User: The target is a CENP-V/GFA domain-containing protein from Eurotiomycetes.

Target sequence: MDTVKGSCLCSAITFSVQGAPENVMQCFCTHCAKNAGAPYQYVAKFKTEQVQVSDPQDARKTYVLNDTMSGSDKHKVFCGVCGCTLWTIPMRHGGTHYVVRTALIDNG

Starting minibinder sequence: GSARERQLRQMREMVESGTLTADQFLDQLDYFDFDFPDPESLVNLALELIERLRRSGRGDKPKMIEVLEQLLPIVAGDPSLARRVRSALRAVRN

Folding the sequences together gives this model.
């Protein structure tokens, strides 16, 4: 079982990921472009149980996005200390997956 | 705009290479923002996906139906697109 690690910019929030993503894509949508400050971002979809989060300072903040094609909400999770976007959580099924920015993963 | 076109190109490549599943297509509808993609391009892509899944024998019939059913509210205002989606639904259900 492959395990990789990542963090926000300031490392107040760290995480580990076990196993393979269900999907990896280069996303050009407006949400991704603005979150990255770039024309796109690479994202990888993991089930929540694949991701273990350490956040001893309770730094995570949530911003709700509701302008998706399906009309379902997605929750942007970011670090309240450094502002780094970590993942989004599509809410169609109550938040079963993290769509993680792959650039935050240390050992790729 | 050009971001929408790049996204459509990437999705088309995944369809053509056989790496996009019906479940993955549905998940992308939950992820992309409202401005992307337009209804006709979305229908064209979904129908191509369904056709390839049916030809390959790799398609899950309930999931293919779900893809087409999710398109119905999106195309409700366009009778021509709605007819294409309903025709595809009849074909998959057979």
């Amino acid at each position: 079982m492959d395990t990789v690690k990542g963090s926000c910019l300031c490392s107040a929030i760290t995480f580990s990921v076990q196993g393979a993503p269900e999907n990896v894509m280069q996303c050009f949508c407006t949400h991704c472009a603005k979150n990255a400050g770039a024309p796109y971002q690479y994202v990888a979809k993991f089930k929540t149980e694949q991701v273990q989060v350490s956040d001893p300072q309770d730094a995570r903040k949530t911003y709700v996005l509701n302008d998706t094609m399906s009309g379902s909400d997605k929750h942007k999770v970011f670090c309240g200390v450094c502002g780094c976007t970590l993942w989004t959580i599509p809410m169609r099924h109550g938040g079963t997956h993290y769509v993680v920015r792959t650039a935050l993963i240390d050992n790729g | 705009g050009s971001a929408r076109e790049r996204q459509l190109r990437q999705m088309r490549e995944m369809v053509e290479s056989g790496t996009l599943t019906a479940d993955q297509f549905l998940d992308q509808l939950d992820y992309f923002d409202f401005d992307f993609p337009d209804p006709e391009s979305l229908v064209n892509l979904a129908l191509e996906l369904i056709e390839r899944l049916r030809r390959s024998g790799r398609g899950d019939k309930p999931k293919m139906i779900e893809v087409l059913e999710q398109l119905l509210p999106i195309v409700a205002g366009d009778p021509s697109l709605a007819r294409r989606v309903r025709s595809a639904l009849r074909a998959v259900r057979n």

Every structure and every effect on binding here is a computational call from a prediction model, with nothing measured.

What does p.Asp30Arg do in the binder?

Advisor: Predicted affinity falls. Asp30, in the binder's second helix, hydrogen-bonds to target Ser70 and forms a salt bridge with target Arg92. The variant has no reliable placement on the target, plausibly because arginine turns that attraction into repulsion. The starting design remains the current lead.

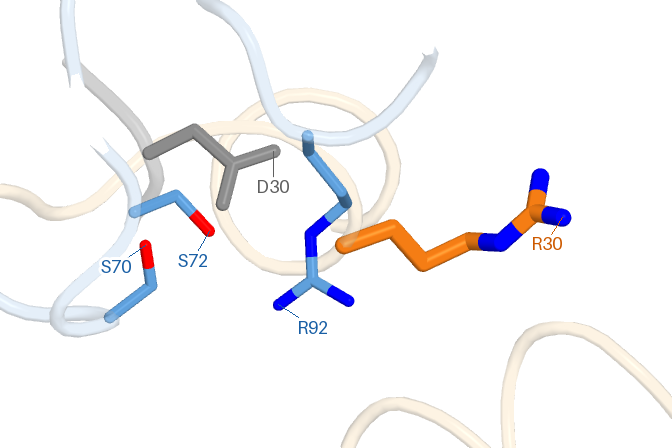
The p.Asp30Arg change, overlaid on the earlier pose near target Ser70 and Arg92, with the old side chain gray, the new one orange and target residues blue. Throughout, dashed lines are the polar contacts of just the one model drawn; the discussion ignores those that don't recur across predictions.

User: What about p.Asp27Glu, in the same helix?

Advisor: It ranks lower and is dropped. Binder Asp27 forms a salt bridge with target Lys45. Glutamate keeps the charge, yet the binding mode becomes uncertain, suggesting that the acid's reach matters too.

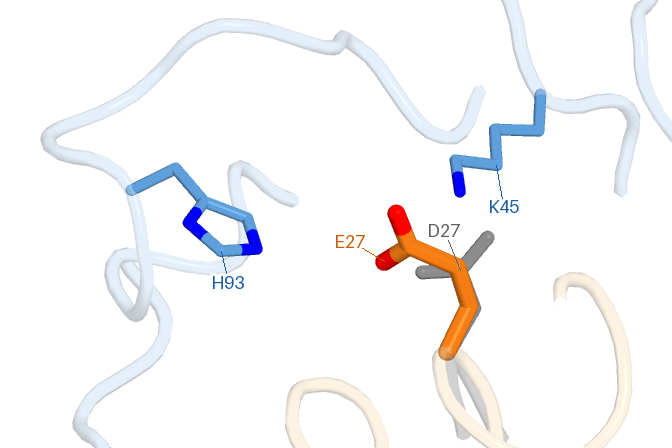
The p.Asp27Glu change, overlaid on the earlier pose beside target Lys45 and His93.

User: And p.Leu29Glu with p.Phe36Trp?

Advisor: Predicted affinity decreases, so neither is kept. Binder Leu29 rests against target Met69 and makes a backbone hydrogen bond with target Ser70, while Phe36, in the following loop, only grazes that methionine. No dependable complex emerges. A charge beside the greasy methionine may be costly, but the bulkier tryptophan could also be responsible.

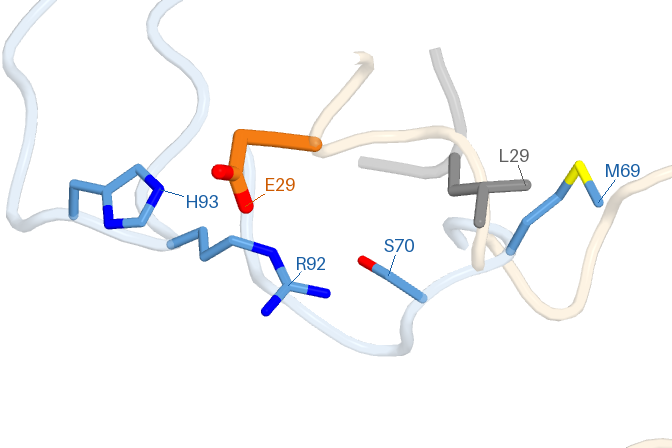
The p.Leu29Glu change, overlaid on the earlier pose near target Met69, Ser70 and Arg92.

User: How does p.Asp33Met fare?

Advisor: This variant ranks lower and is set aside. Asp33, in the binder's loop, hydrogen-bonds to target Thr30 and to the backbone of target Thr30 and His31. Methionine is longer and a poor hydrogen-bond partner, which may be why its variant cannot be placed with confidence.

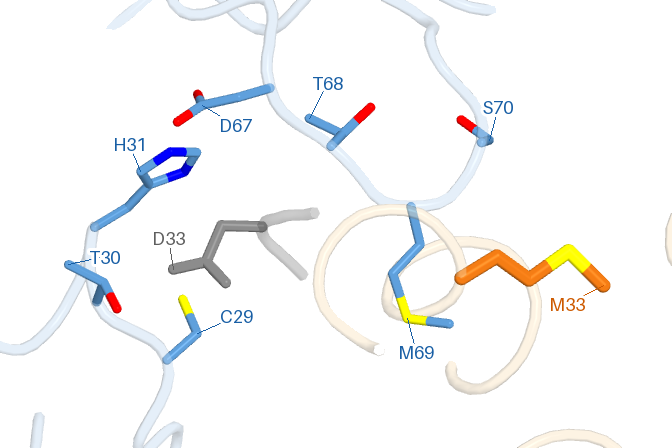
The p.Asp33Met change, overlaid on the earlier pose near target Thr30 and His31.

User: What happens with p.Phe32Met?

Advisor: Predicted affinity rises, making this the current lead. Binder Phe32 lies against target Cys27 and Met69. Methionine keeps the packing and backbone hydrogen bond with Met69 but touches target Cys29 instead of Cys27. A flexible hydrophobic chain may fit here better than a rigid ring. Elsewhere, binder Asp27 gains contacts with target Asn23 and Met25, while binder Gln10 loses its grip on target Gln26.

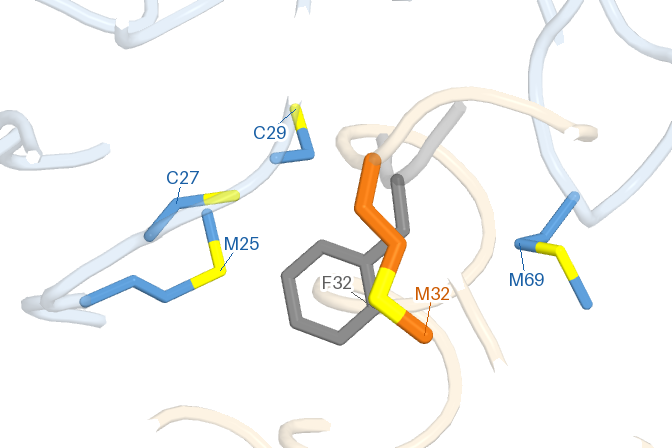
The p.Phe32Met change among target Cys27, Cys29 and Met69.

User: What about p.Leu29Val plus p.Asp30Trp?

Advisor: The pair ranks lower and is discarded. Valine shortens the binder side chain that meets target Met69, and tryptophan removes the acid that pairs with target Arg92. Either could account for the lack of a trustworthy pose.

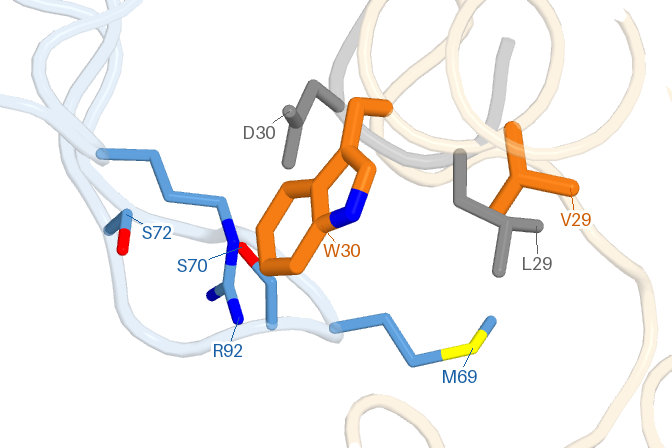
The p.Leu29Val and p.Asp30Trp changes near target Met69, Ser70 and Arg92.

User: And p.Gln10Asn with p.Gln28Met?

Advisor: Predicted affinity is essentially unchanged, and the current lead stays. In the binder's first helix, Gln10 only brushes target Gln26, whereas Asn10 hydrogen-bonds to its backbone and touches target Phe28. Binder Met28 meets target Met25 as glutamine does. Binder Gln7 and Gln24 lose hydrogen bonds, so gains and losses may cancel.

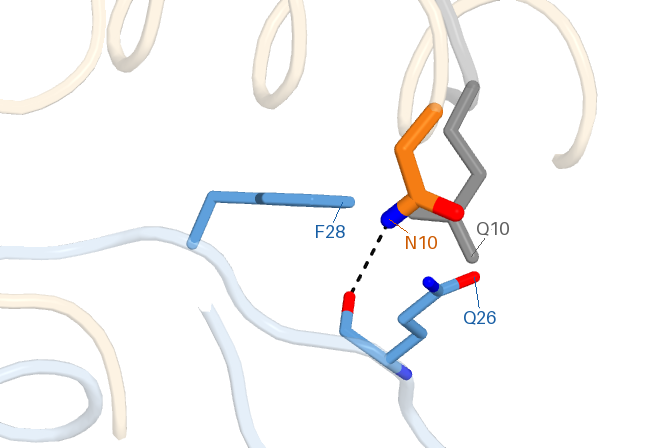
The p.Gln10Asn change beside target Gln26 and Phe28.

User: What does p.Phe34Ala do?

Advisor: Predicted affinity increases, and this becomes the current lead. Phe34, in the binder's loop, lies against target Asp67 and Met69. Alanine keeps the backbone hydrogen bond to Asp67 and nestles against target Asp67 and Thr68. The backbone seems to do the work here, and a small side chain may let the loops meet more comfortably.

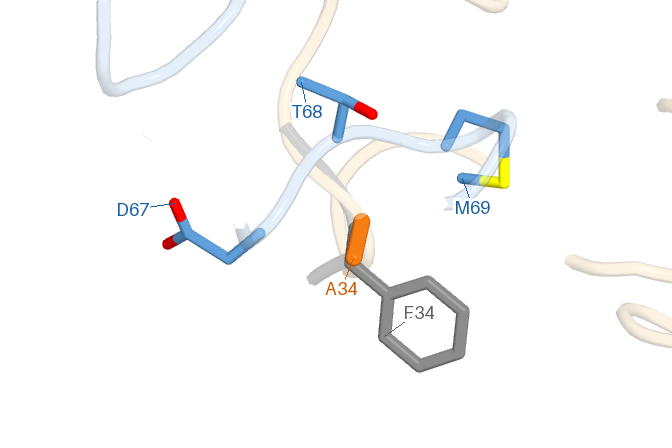
The p.Phe34Ala change near target Asp67, Thr68 and Met69.

User: How about p.Met32Glu together with p.Glu66Arg?

Advisor: Predicted affinity falls sharply, and both are dropped. Binder Met32 sits against target Cys29 and Met69, while Glu66, in the binder's fourth helix, forms a salt bridge with target Arg92. The complex is no longer well defined. A charge in a hydrophobic site and a charge reversal near Arg92 are both plausible causes.

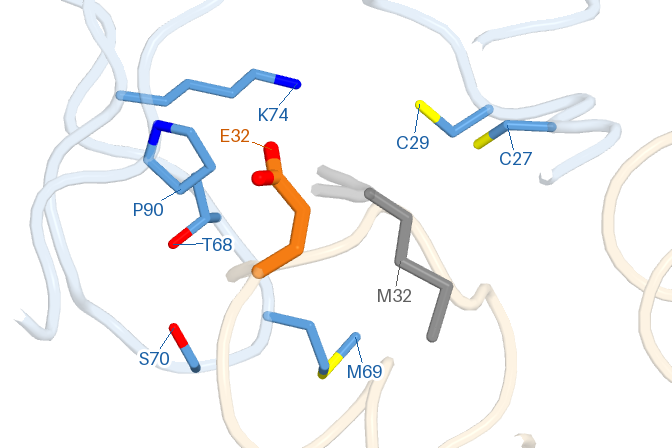
The p.Met32Glu change, overlaid on the earlier pose near target Cys27, Cys29 and Met69.

User: And p.Gln7Arg?

Advisor: It ranks far lower, leaving the current lead in place. Gln7, in the binder's first helix, hydrogen-bonds to the backbone of target Gln26 and Phe28 and leans on Phe28. An amide can both donate and accept hydrogen bonds, whereas the longer arginine only donates, which may explain why no convincing pose appears.

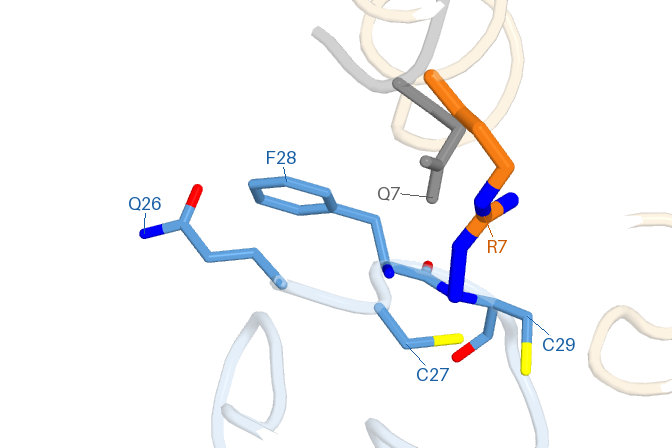
The p.Gln7Arg change beside target Gln26, Cys27 and Phe28.

User: What about p.Phe36Val with p.Glu66Tyr?

Advisor: Predicted affinity decreases, so these are not carried forward. In the current lead, binder Phe36 covers target Phe28 and Cys29, but valine touches target Met69 instead. Binder Tyr66 rests against target Arg92 without glutamate's salt bridge. Either loss could matter.

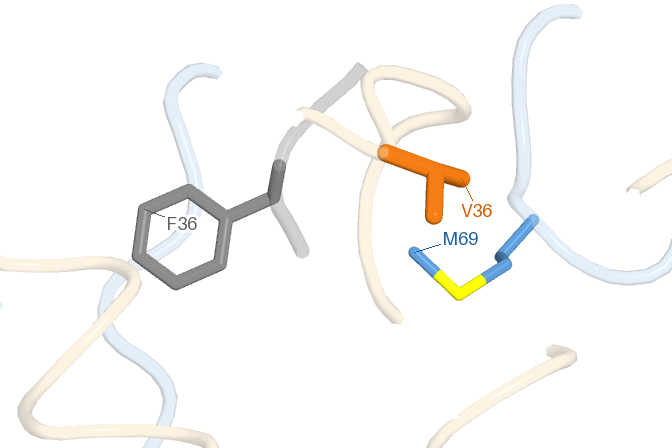
The p.Phe36Val change near target Met69, with the old binder overlaid on the new pose.

User: How does p.Asp27Ser compare?

Advisor: It ranks lower and is not kept. Binder Asp27 now hydrogen-bonds to target Asn23, touches target Met25 and forms its salt bridge with target Lys45. Serine manages only a hydrogen bond to Lys45. Taken with the glutamate result, this suggests that the site needs both aspartate's charge and its length.

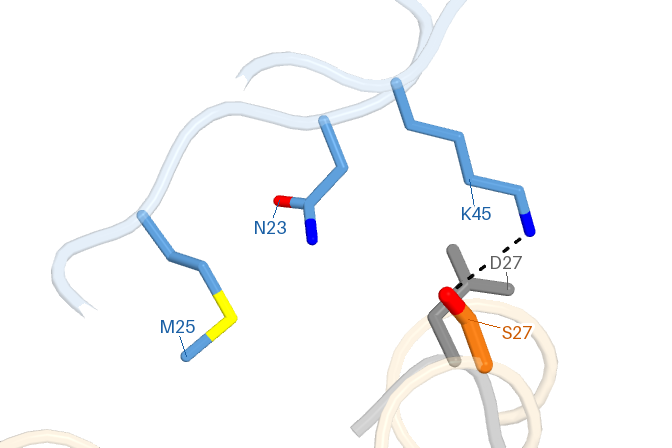
The p.Asp27Ser change near target Asn23, Met25 and Lys45.

User: What happens with p.Tyr31Gln and p.Asp33Ser?

Advisor: Predicted affinity rises, and the pair joins the current lead. Binder Tyr31, at the end of the second helix, reaches into a largely hydrophobic pocket. Glutamine still meets target Met25, Cys27 and Cys32 and keeps the backbone hydrogen bond to target Lys74, but gives up target Gln41, Val43, Thr88 and Val99. Binder Ser33 preserves the hydrogen bond to target Thr30's backbone, and binder Asp27 gains a salt bridge with target Arg92. The contacts do not clearly explain the improvement, and neither change can be credited alone.

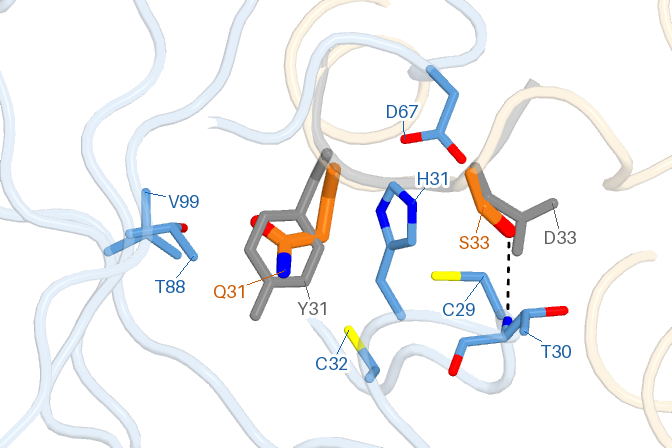
The p.Tyr31Gln and p.Asp33Ser changes near target Thr30, Cys32, Thr88 and Val99.

User: And p.Asp23Glu with p.Gln31Leu?

Advisor: This variant ranks higher and takes over as the current lead. Asp23, in the binder's second helix, has no lasting target contact, but the longer glutamate forms salt bridges with target Lys45 and Arg92 and a hydrogen bond with target His93. Binder Leu31 keeps glutamine's contacts while offering the pocket a nonpolar surface. Both look helpful, though their shares cannot be separated.

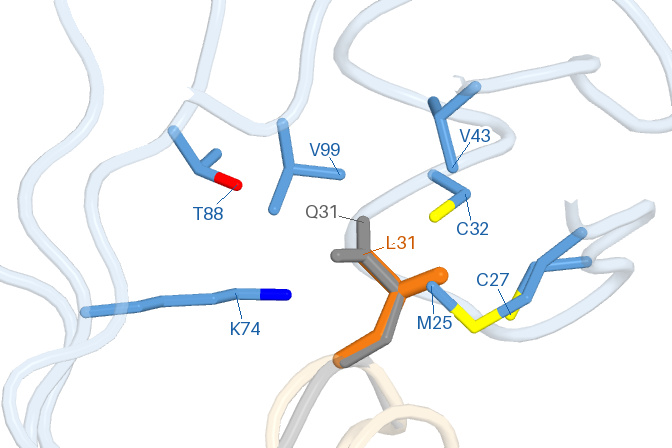
The p.Gln31Leu change among target Met25, Cys27, Cys32 and Lys74.

User: What about p.Leu29Glu with p.Met32Ser?

Advisor: Predicted affinity decreases steeply, so the current lead stands. Binder Leu29 and Met32 both press against target Met69. Making both polar probably removes its hydrophobic cover, and the variant finds no dependable position on the target.

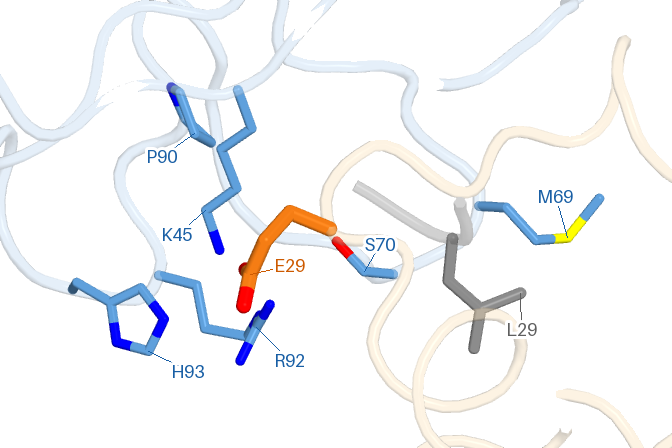
The p.Leu29Glu change, overlaid on the earlier pose near target Met69, Ser70 and Arg92.

User: How do p.Leu8Thr and p.Gln24His fare?

Advisor: The variant ranks about level with the current lead, which is retained. Neither leucine nor threonine at binder position 8 engages the target consistently. Binder His24 reproduces glutamine's hydrogen bond to the backbone of target Glu22 and its contact with target Asn23, so little changes at the interface.

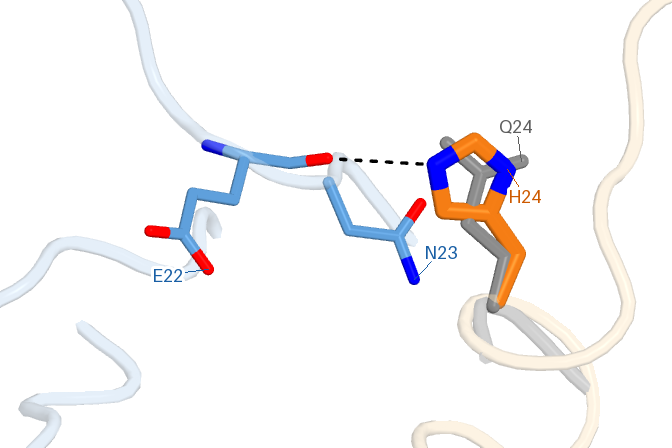
The p.Gln24His change beside target Glu22 and Asn23.

User: What does p.Pro73Arg do?

Advisor: Predicted affinity holds about steady, and the change is not adopted. Pro73, in the binder's fourth helix, makes no persistent target contact. Arginine reaches the backbone of target Ser70, but that hydrogen bond may be too peripheral to repay restraining a flexible side chain.

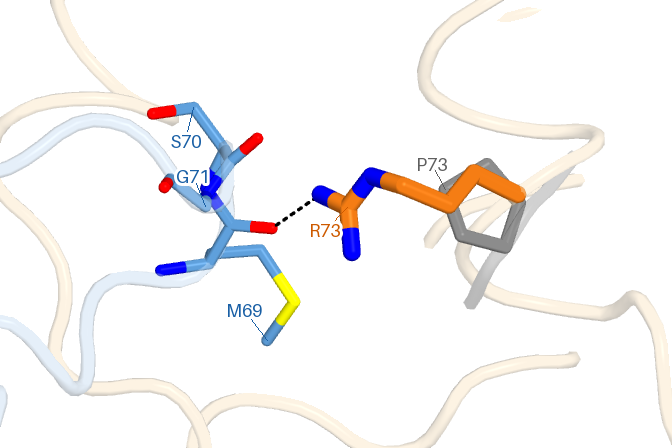
The p.Pro73Arg change near target Met69, Ser70 and Gly71.

User: And p.Leu31Arg?

Advisor: It ranks far lower and is rejected. Binder Leu31 sits against target Met25, Cys27 and Cys32, and with arginine the binding mode becomes uncertain. The pocket accommodates tyrosine, glutamine and leucine, all uncharged, so burying a positive charge near target Lys74 is the likely problem.

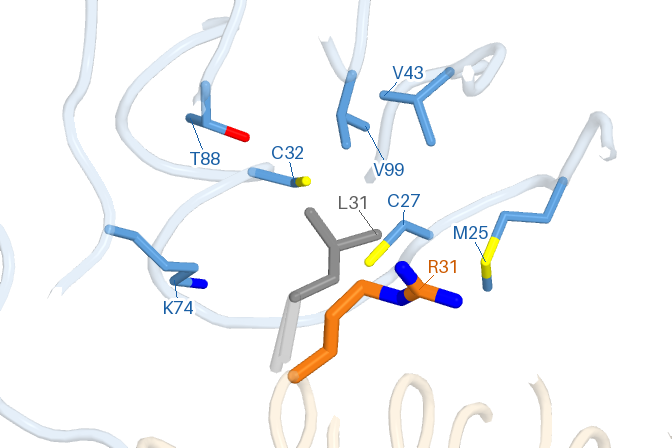
The p.Leu31Arg change among target Met25, Cys27, Cys32 and Lys74.

User: Which design is best overall?

Advisor: The current lead, whose predicted affinity rises far above the start's, with a confidently modelled interface. It carries p.Asp23Glu, p.Tyr31Leu, p.Phe32Met, p.Asp33Ser and p.Phe34Ala.

Its sequence is: GSARERQLRQMREMVESGTLTAEQFLDQLDLMSADFPDPESLVNLALELIERLRRSGRGDKPKMIEVLEQLLPIVAGDPSLARRVRSALRAVRN

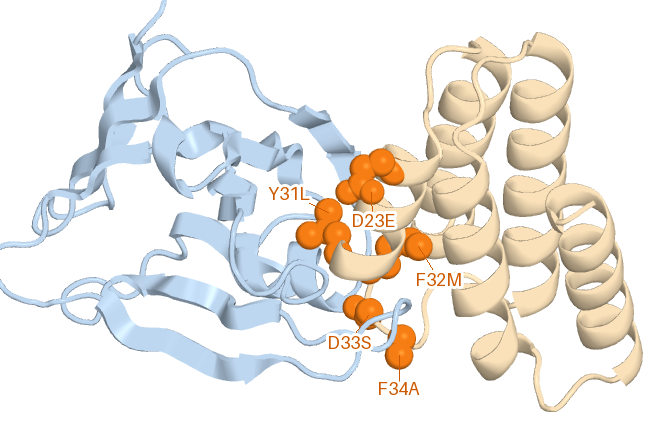
The whole final complex, with the target pale blue, the binder pale orange and side chains that differ from the start as orange spheres.

User: What does this target want from a binder?

Advisor: The predictions favor an interface built on the binder's second helix and following loop. Acids at binder positions 23, 27 and 30 face target Lys45 and Arg92, with aspartate preferred at 27. Binder Leu29 and Met32 cover target Met69, and an uncharged residue at 31, leucine in the best design, occupies the pocket beside target Met25 and Cys27. The loop appears to suit a small polar residue at 33 and alanine at 34, both bonding to the target's backbone. Binder Gln7 and Phe36 meet target Phe28 and look worth keeping.

The predictions disfavor arginine at binder positions 7, 30 and 31, and methionine at 33. Polar replacements at 29 and 32, and losing the acid at 66, also look unfavorable, though that evidence comes only from paired changes.